# Reading a minibinder's interface with a MarR family regulator

The starting design is a 76-residue minibinder that lays its first and fourth helices against a mostly helical surface of the target, a MarR family DNA-binding transcriptional regulator from Cytophagales. All complexes here are computer models, so the binding outcomes are predictions rather than measurements.

Target sequence: MEMQLVNEYHRLIKNLHMTDGYIFNYFGQKLAPFDLSVQQYITLRRLSEVYPSSLTAGELKEKMTDVNSDMTRLTDRLVAKNLIVREVDPQNRRRVNLRLTEESYRFVETVAIEFKNFESIVSHLTDDEVRTMNTLLEKIRNR

Starting binder: MEEYLKEYVEFIRKYLPKYYDDFMRKLEANGGLNVSSFVNALEEALRDVDIDDDDARELFESQLSFFRMIRAIMQQ

On binder helix 1, Y4, Y8, F11 and Y15 follow the target from H10 to N25, while binder E7 forms a salt bridge with target K14. Helix 4 runs alongside, placing F66 near target K14, S62 at target H17, and D55, E58 and L59 around target F24. Binder D54 pairs with the target's R73 and R77.

## The surface around target K14 and H17

The first mutant changes F to M at position 66. Here the change sharply lowers predicted binding. The original helix 4 ring rests against target I13, K14 and H17, whereas the methionine version cannot be placed reliably. Methionine is hydrophobic too, but its flexible chain may be a poor substitute for a flat ring.

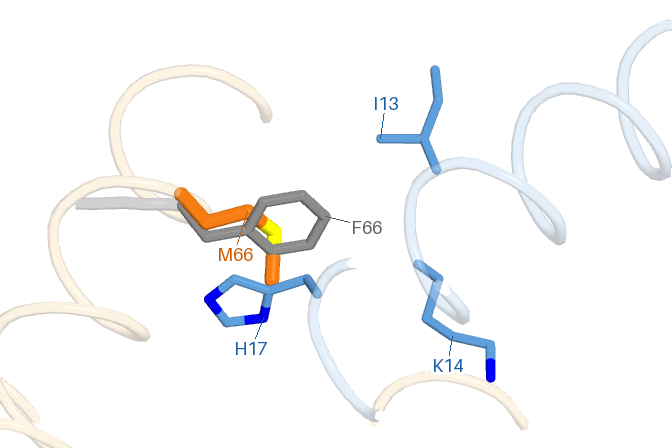
F to M at position 66, overlaid on the earlier pose, with the old side chain gray, the new one orange, and target I13, K14 and H17 blue. The close-ups each come from a single predicted structure, whose polar contacts are dashed; the description keeps to bonds found in a majority of the models.

Next is F to I at position 66. According to the prediction, this mutant binds far worse than the starting design. Again no dependable pose emerges. Isoleucine is shorter and branched, and together these two results suggest that hydrophobicity alone does not satisfy this spot.

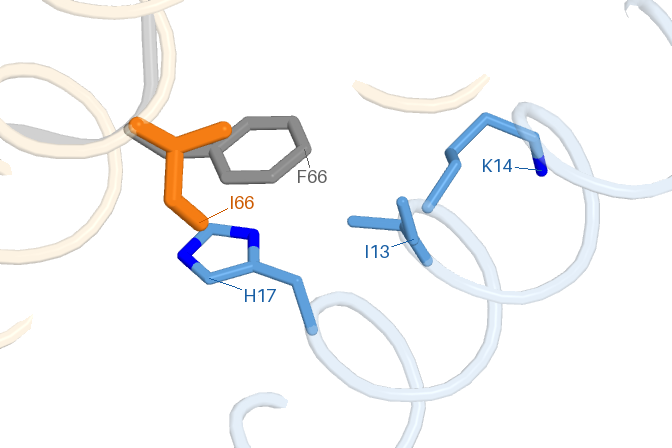
F to I at position 66, overlaid on the earlier pose beside target I13, K14 and H17.

Here's my read on Y to F at position 4 with F to Y at position 66: probably a large loss in predicted affinity. One change removes a hydroxyl beside target H10 and K14, and the other adds one near target I13, K14 and H17. Burying that new hydroxyl could be costly, but with paired changes and an uncertain pose, I can't assign blame.

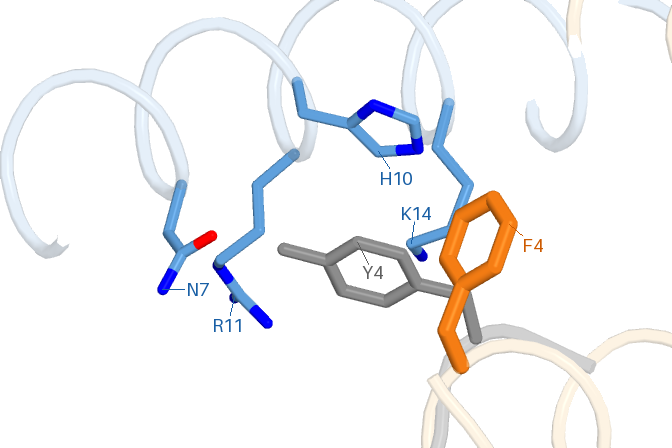
Y to F at position 4, overlaid on the earlier pose beside target N7, H10, R11 and K14.

In terms of modeled binding, Y to W at position 4 with S to F at position 62 makes the binder superior to the starting design. Binder W4 covers target H10 and K14, as the tyrosine does. Binder F62 gives up serine's side-chain hydrogen bond to target H17, keeps the backbone one, and lies across target H17, D20 and G21. Elsewhere, binder E7 now touches target M18, and binder E58 leans on target Q39. Extra buried surface plausibly helps, though neither change is isolated. Both carry forward.

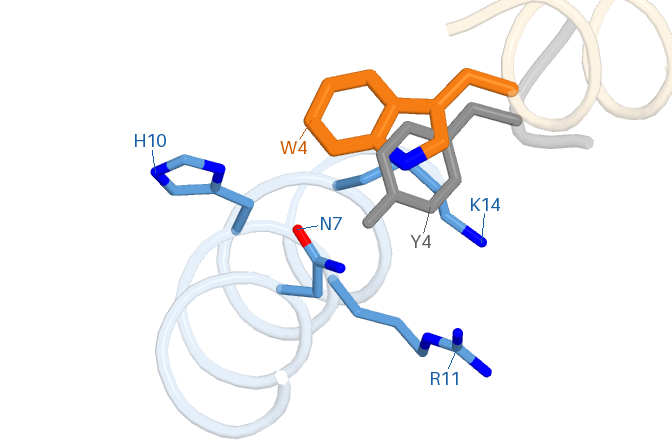
Y to W at position 4, with target N7, H10, R11 and K14.

Changing F to K at position 62 and Q to E at position 63 is a large loss for predicted binding. Binder K62 forms a salt bridge with target D20, and E63 packs against and hydrogen-bonds to target H17, which the glutamine only grazes. However, the ring's packing disappears, as does the hydrogen bond from binder Y8 to target H17. The new polar contacts apparently fail to repay those losses.

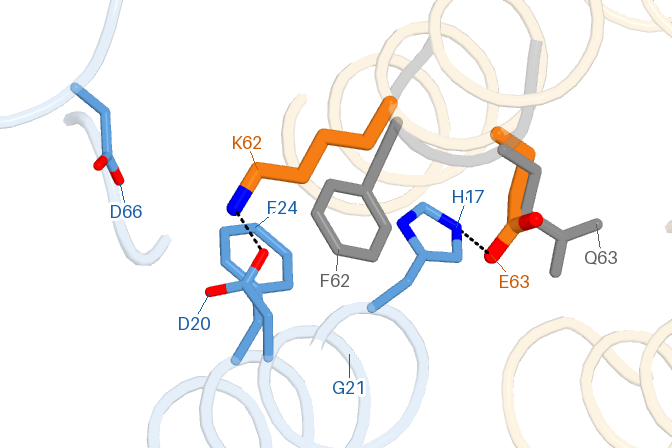
F to K at position 62 and Q to E at position 63, with target H17, D20, G21 and F24.

The computed effect of Y to L at position 8 with L to V at position 59 is strongly detrimental. Binder Y8 spans target K14, H17 and M18, while leucine reaches only M18 and cannot replace the hydrogen bond to H17. Binder V59 still meets target F24. Binder W4 loses target H10 and binder E7 loses its salt bridge, so I suspect helix 1 loosens, despite some new contacts along helix 4.

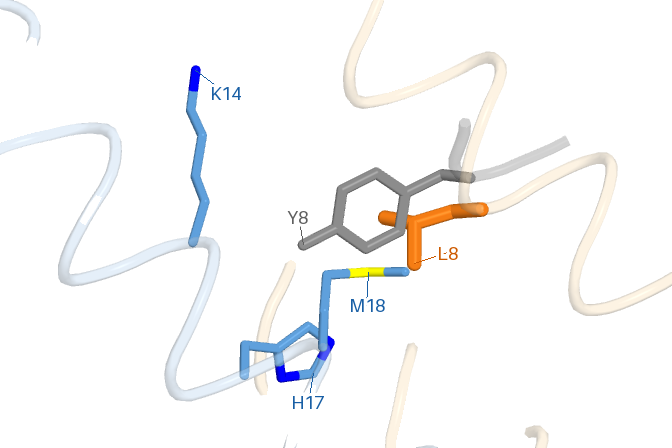
Y to L at position 8, with target K14, H17 and M18.

## Charged positions and their aromatic neighbors

The next mutant combines R to H at position 57, E to K at position 58 and Q to N at position 63. Here predicted binding falls steeply. In the best design so far, binder R57 sits near target R73 and binder E58 near target D66, so relieving like charges looks attractive. Yet E58 also rests on target F24 and hydrogen-bonds to target Q39. The mutant has no trustworthy pose, leaving the cause unresolved.

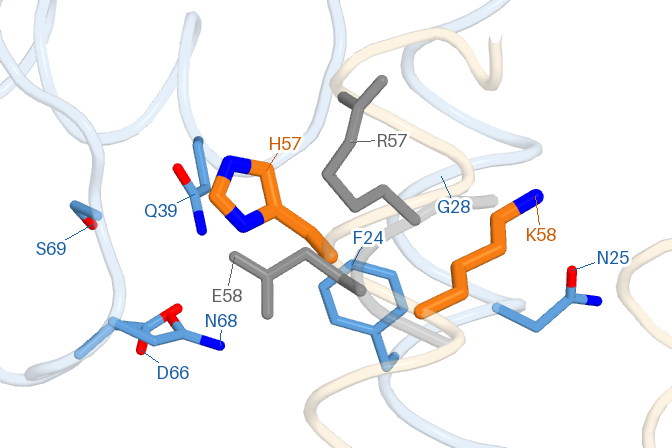
E to K at position 58 and R to H at position 57, overlaid on the earlier pose near target F24, Q39 and D66.

Now take E to Y at position 58 with F to Y at position 62. According to the prediction, this mutant binds about as well as the best design so far. Binder Y58 lies against target F24 and D66 but loses target Q39. Binder Y62 gains a hydrogen bond to target D20 and gives up contact with target G21. These trades may cancel, and the pair is not kept.

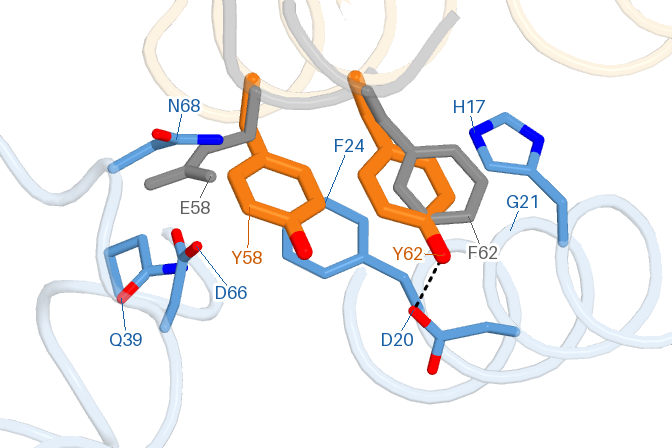
F to Y at position 62 and E to Y at position 58, with target H17, D20, F24 and D66.

My read on E to W at position 7: probably a large drop in affinity, going by the model. The helix 1 glutamate pairs with target K14 and touches target M18. Tryptophan removes the charge and adds bulk, and no convincing complex results. Either the missing salt bridge or crowding could be responsible.

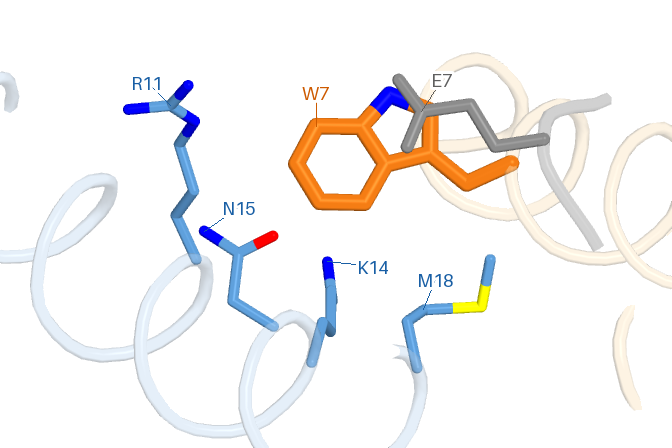
E to W at position 7, with target R11, K14, N15 and M18.

For expected binding, Y to E at position 15 with F to K at position 62 leaves the binder far inferior to the best design so far. Charges replace the rings that cover target N25 and the target's H17, D20 and G21 patch. The new contacts are uncertain. Both mutants carrying K62 fare badly, which casts suspicion on it without isolating it.

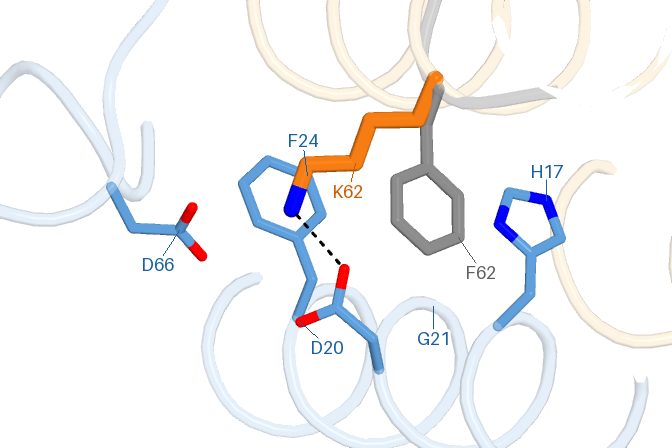
F to K at position 62, with target H17, D20, G21 and F24.

On its own, E to Y at position 58 is a predicted gain for binding. The tyrosine keeps contact with target F24 and loses the hydrogen bond to target Q39, but it also removes a negative charge near target D66. Aromatic packing and reduced repulsion are both reasonable explanations. This change carries forward, and it implies that tyrosine at position 62 offsets the benefit in the earlier pair.

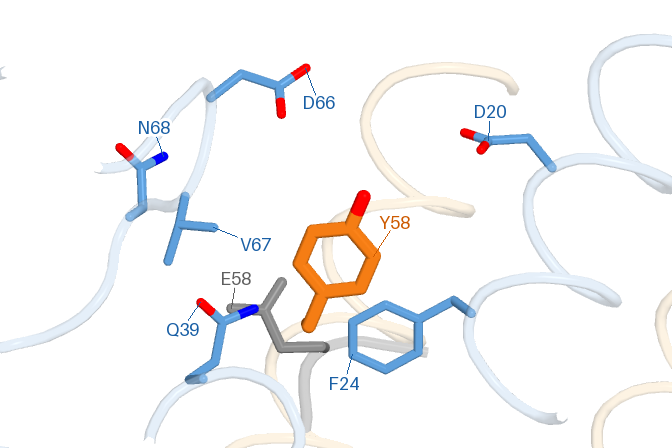
E to Y at position 58, with target F24, Q39 and D66.

## Around target N25, S37 and V38

Consider Y to Q at position 15, D to L at position 55 and F to N at position 62. Their effect on modeled binding is heavily unfavorable. Binder Q15 hydrogen-bonds to target N25, and binder N62 to target H17, but the packing over target D20 and G21 is gone. Binder L55 keeps target F24 while swapping target S37 and V38 for N25 and G28, losing a hydrogen bond to the V38 backbone. Any of these changes could contribute.

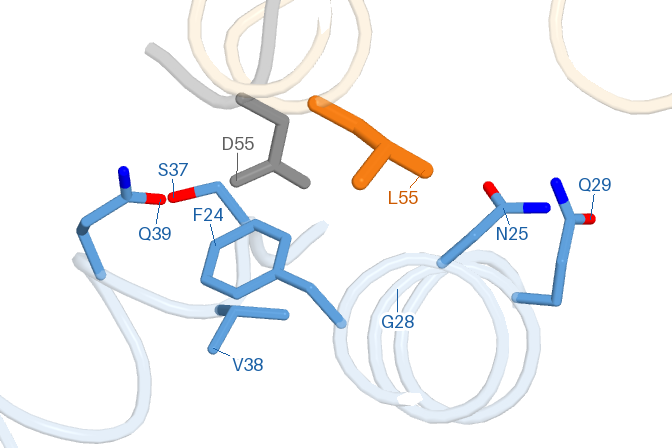
D to L at position 55, with target F24, N25, G28, S37 and V38.

Here D to Y at position 55, taken alone, greatly lowers predicted binding. Aspartate tucks against target F24, S37 and V38, where its short carboxylate can accept a backbone hydrogen bond. The tyrosine mutant has no reliable placement, and I infer that a large ring cannot reproduce that geometry.

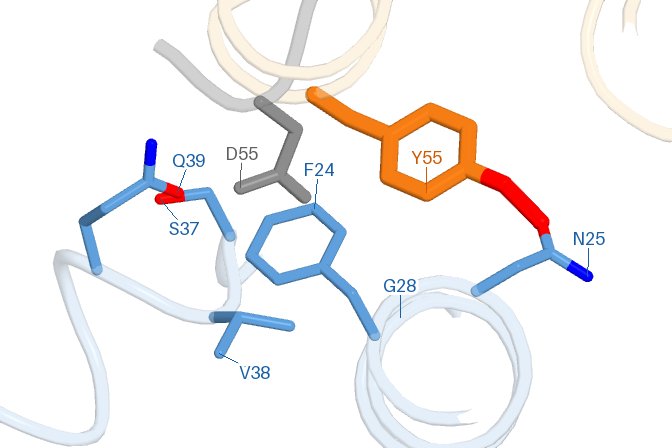
D to Y at position 55, with target F24, S37, V38 and Q39.

## The rim and the chain ends

Next come E to L at position 2 and Q to R at position 76. The prediction has this mutant binding much like the best design so far. Neither original residue holds a steady contact. Binder L2 merely brushes the target's E2, and R76 at the binder's tail stays unengaged, which fits the outcome. The mutant is set aside.

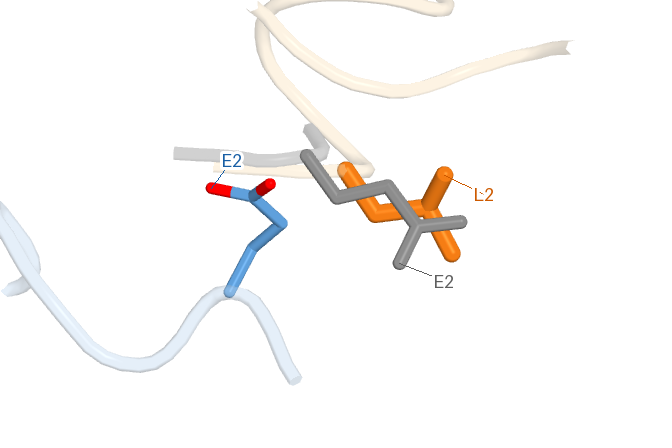
E to L at binder position 2, with the target's E2.

Here's my read on Y to K at position 15: probably no real difference in predicted affinity. Lysine preserves the contact with target N25 and also reaches target Y22. Its long aliphatic stem may stand in for the ring at this end of helix 1. The tyrosine stays.

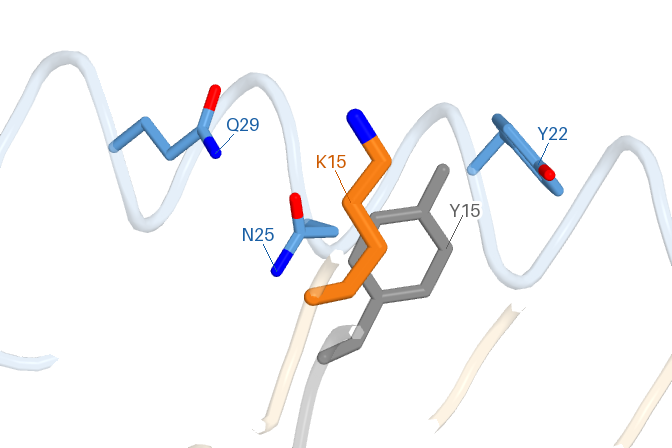
Y to K at position 15, with target Y22, N25 and Q29.

In terms of computed binding, Q to F at position 63, S to R at position 65 and Q to R at position 76 together improve on the best design so far. Binder F63 turns a glancing contact with target H17 into real packing. Position 65, previously free, just grazes target N68, and position 76 still has no steady partner. Binder F11, D54 and L59 also gain packing against target Y22, S37 and G21, respectively. F63 is the likeliest contributor, but no mutant isolates it. All three are kept.

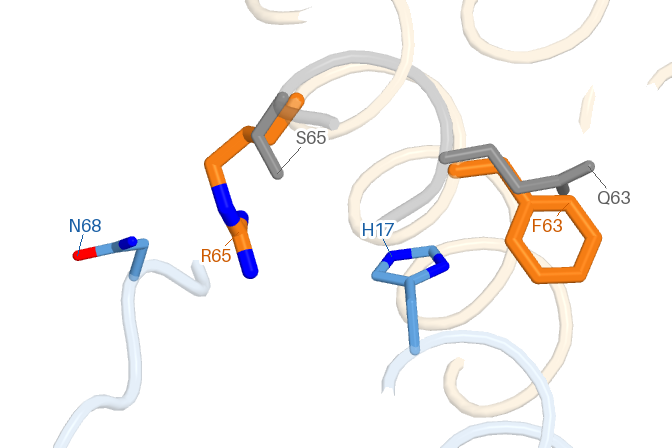
Q to F at position 63 and S to R at position 65, with target H17 and N68.

## The whole interface

That mutant is the best overall, and it is predicted to bind far better than the start. It carries W4, Y58, F62, F63, R65 and R76.

Final binder: MEEWLKEYVEFIRKYLPKYYDDFMRKLEANGGLNVSSFVNALEEALRDVDIDDDDARYLFEFFLRFFRMIRAIMQR

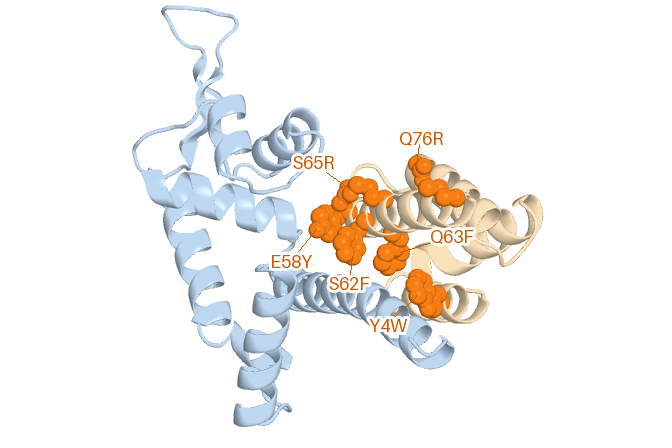
The final complex, with the target pale blue, the binder pale orange, and side chains that differ from the start as orange spheres.

The predictions favor aromatic coverage of the target from H10 to F24. On the binder, that means W4, Y8 and F11 on helix 1, with Y58, F62, F63 and F66 on helix 4 and L59 filling in. Single changes support Y58 and F66 directly, while the case for the others rests on combined changes or contacts alone. They also favor keeping binder E7 opposite target K14 and a compact D55 at the target's V38 backbone. Binder position 15 accepts tyrosine or lysine, and the chain ends appear tolerant.

The models argue against replacing binder F66 with methionine or isoleucine, or putting bulky rings at positions 7 and 55. More tentatively, they disfavor shrinking position 8 or placing lysine or asparagine at position 62, where a new polar contact seems not to make up for lost ring packing.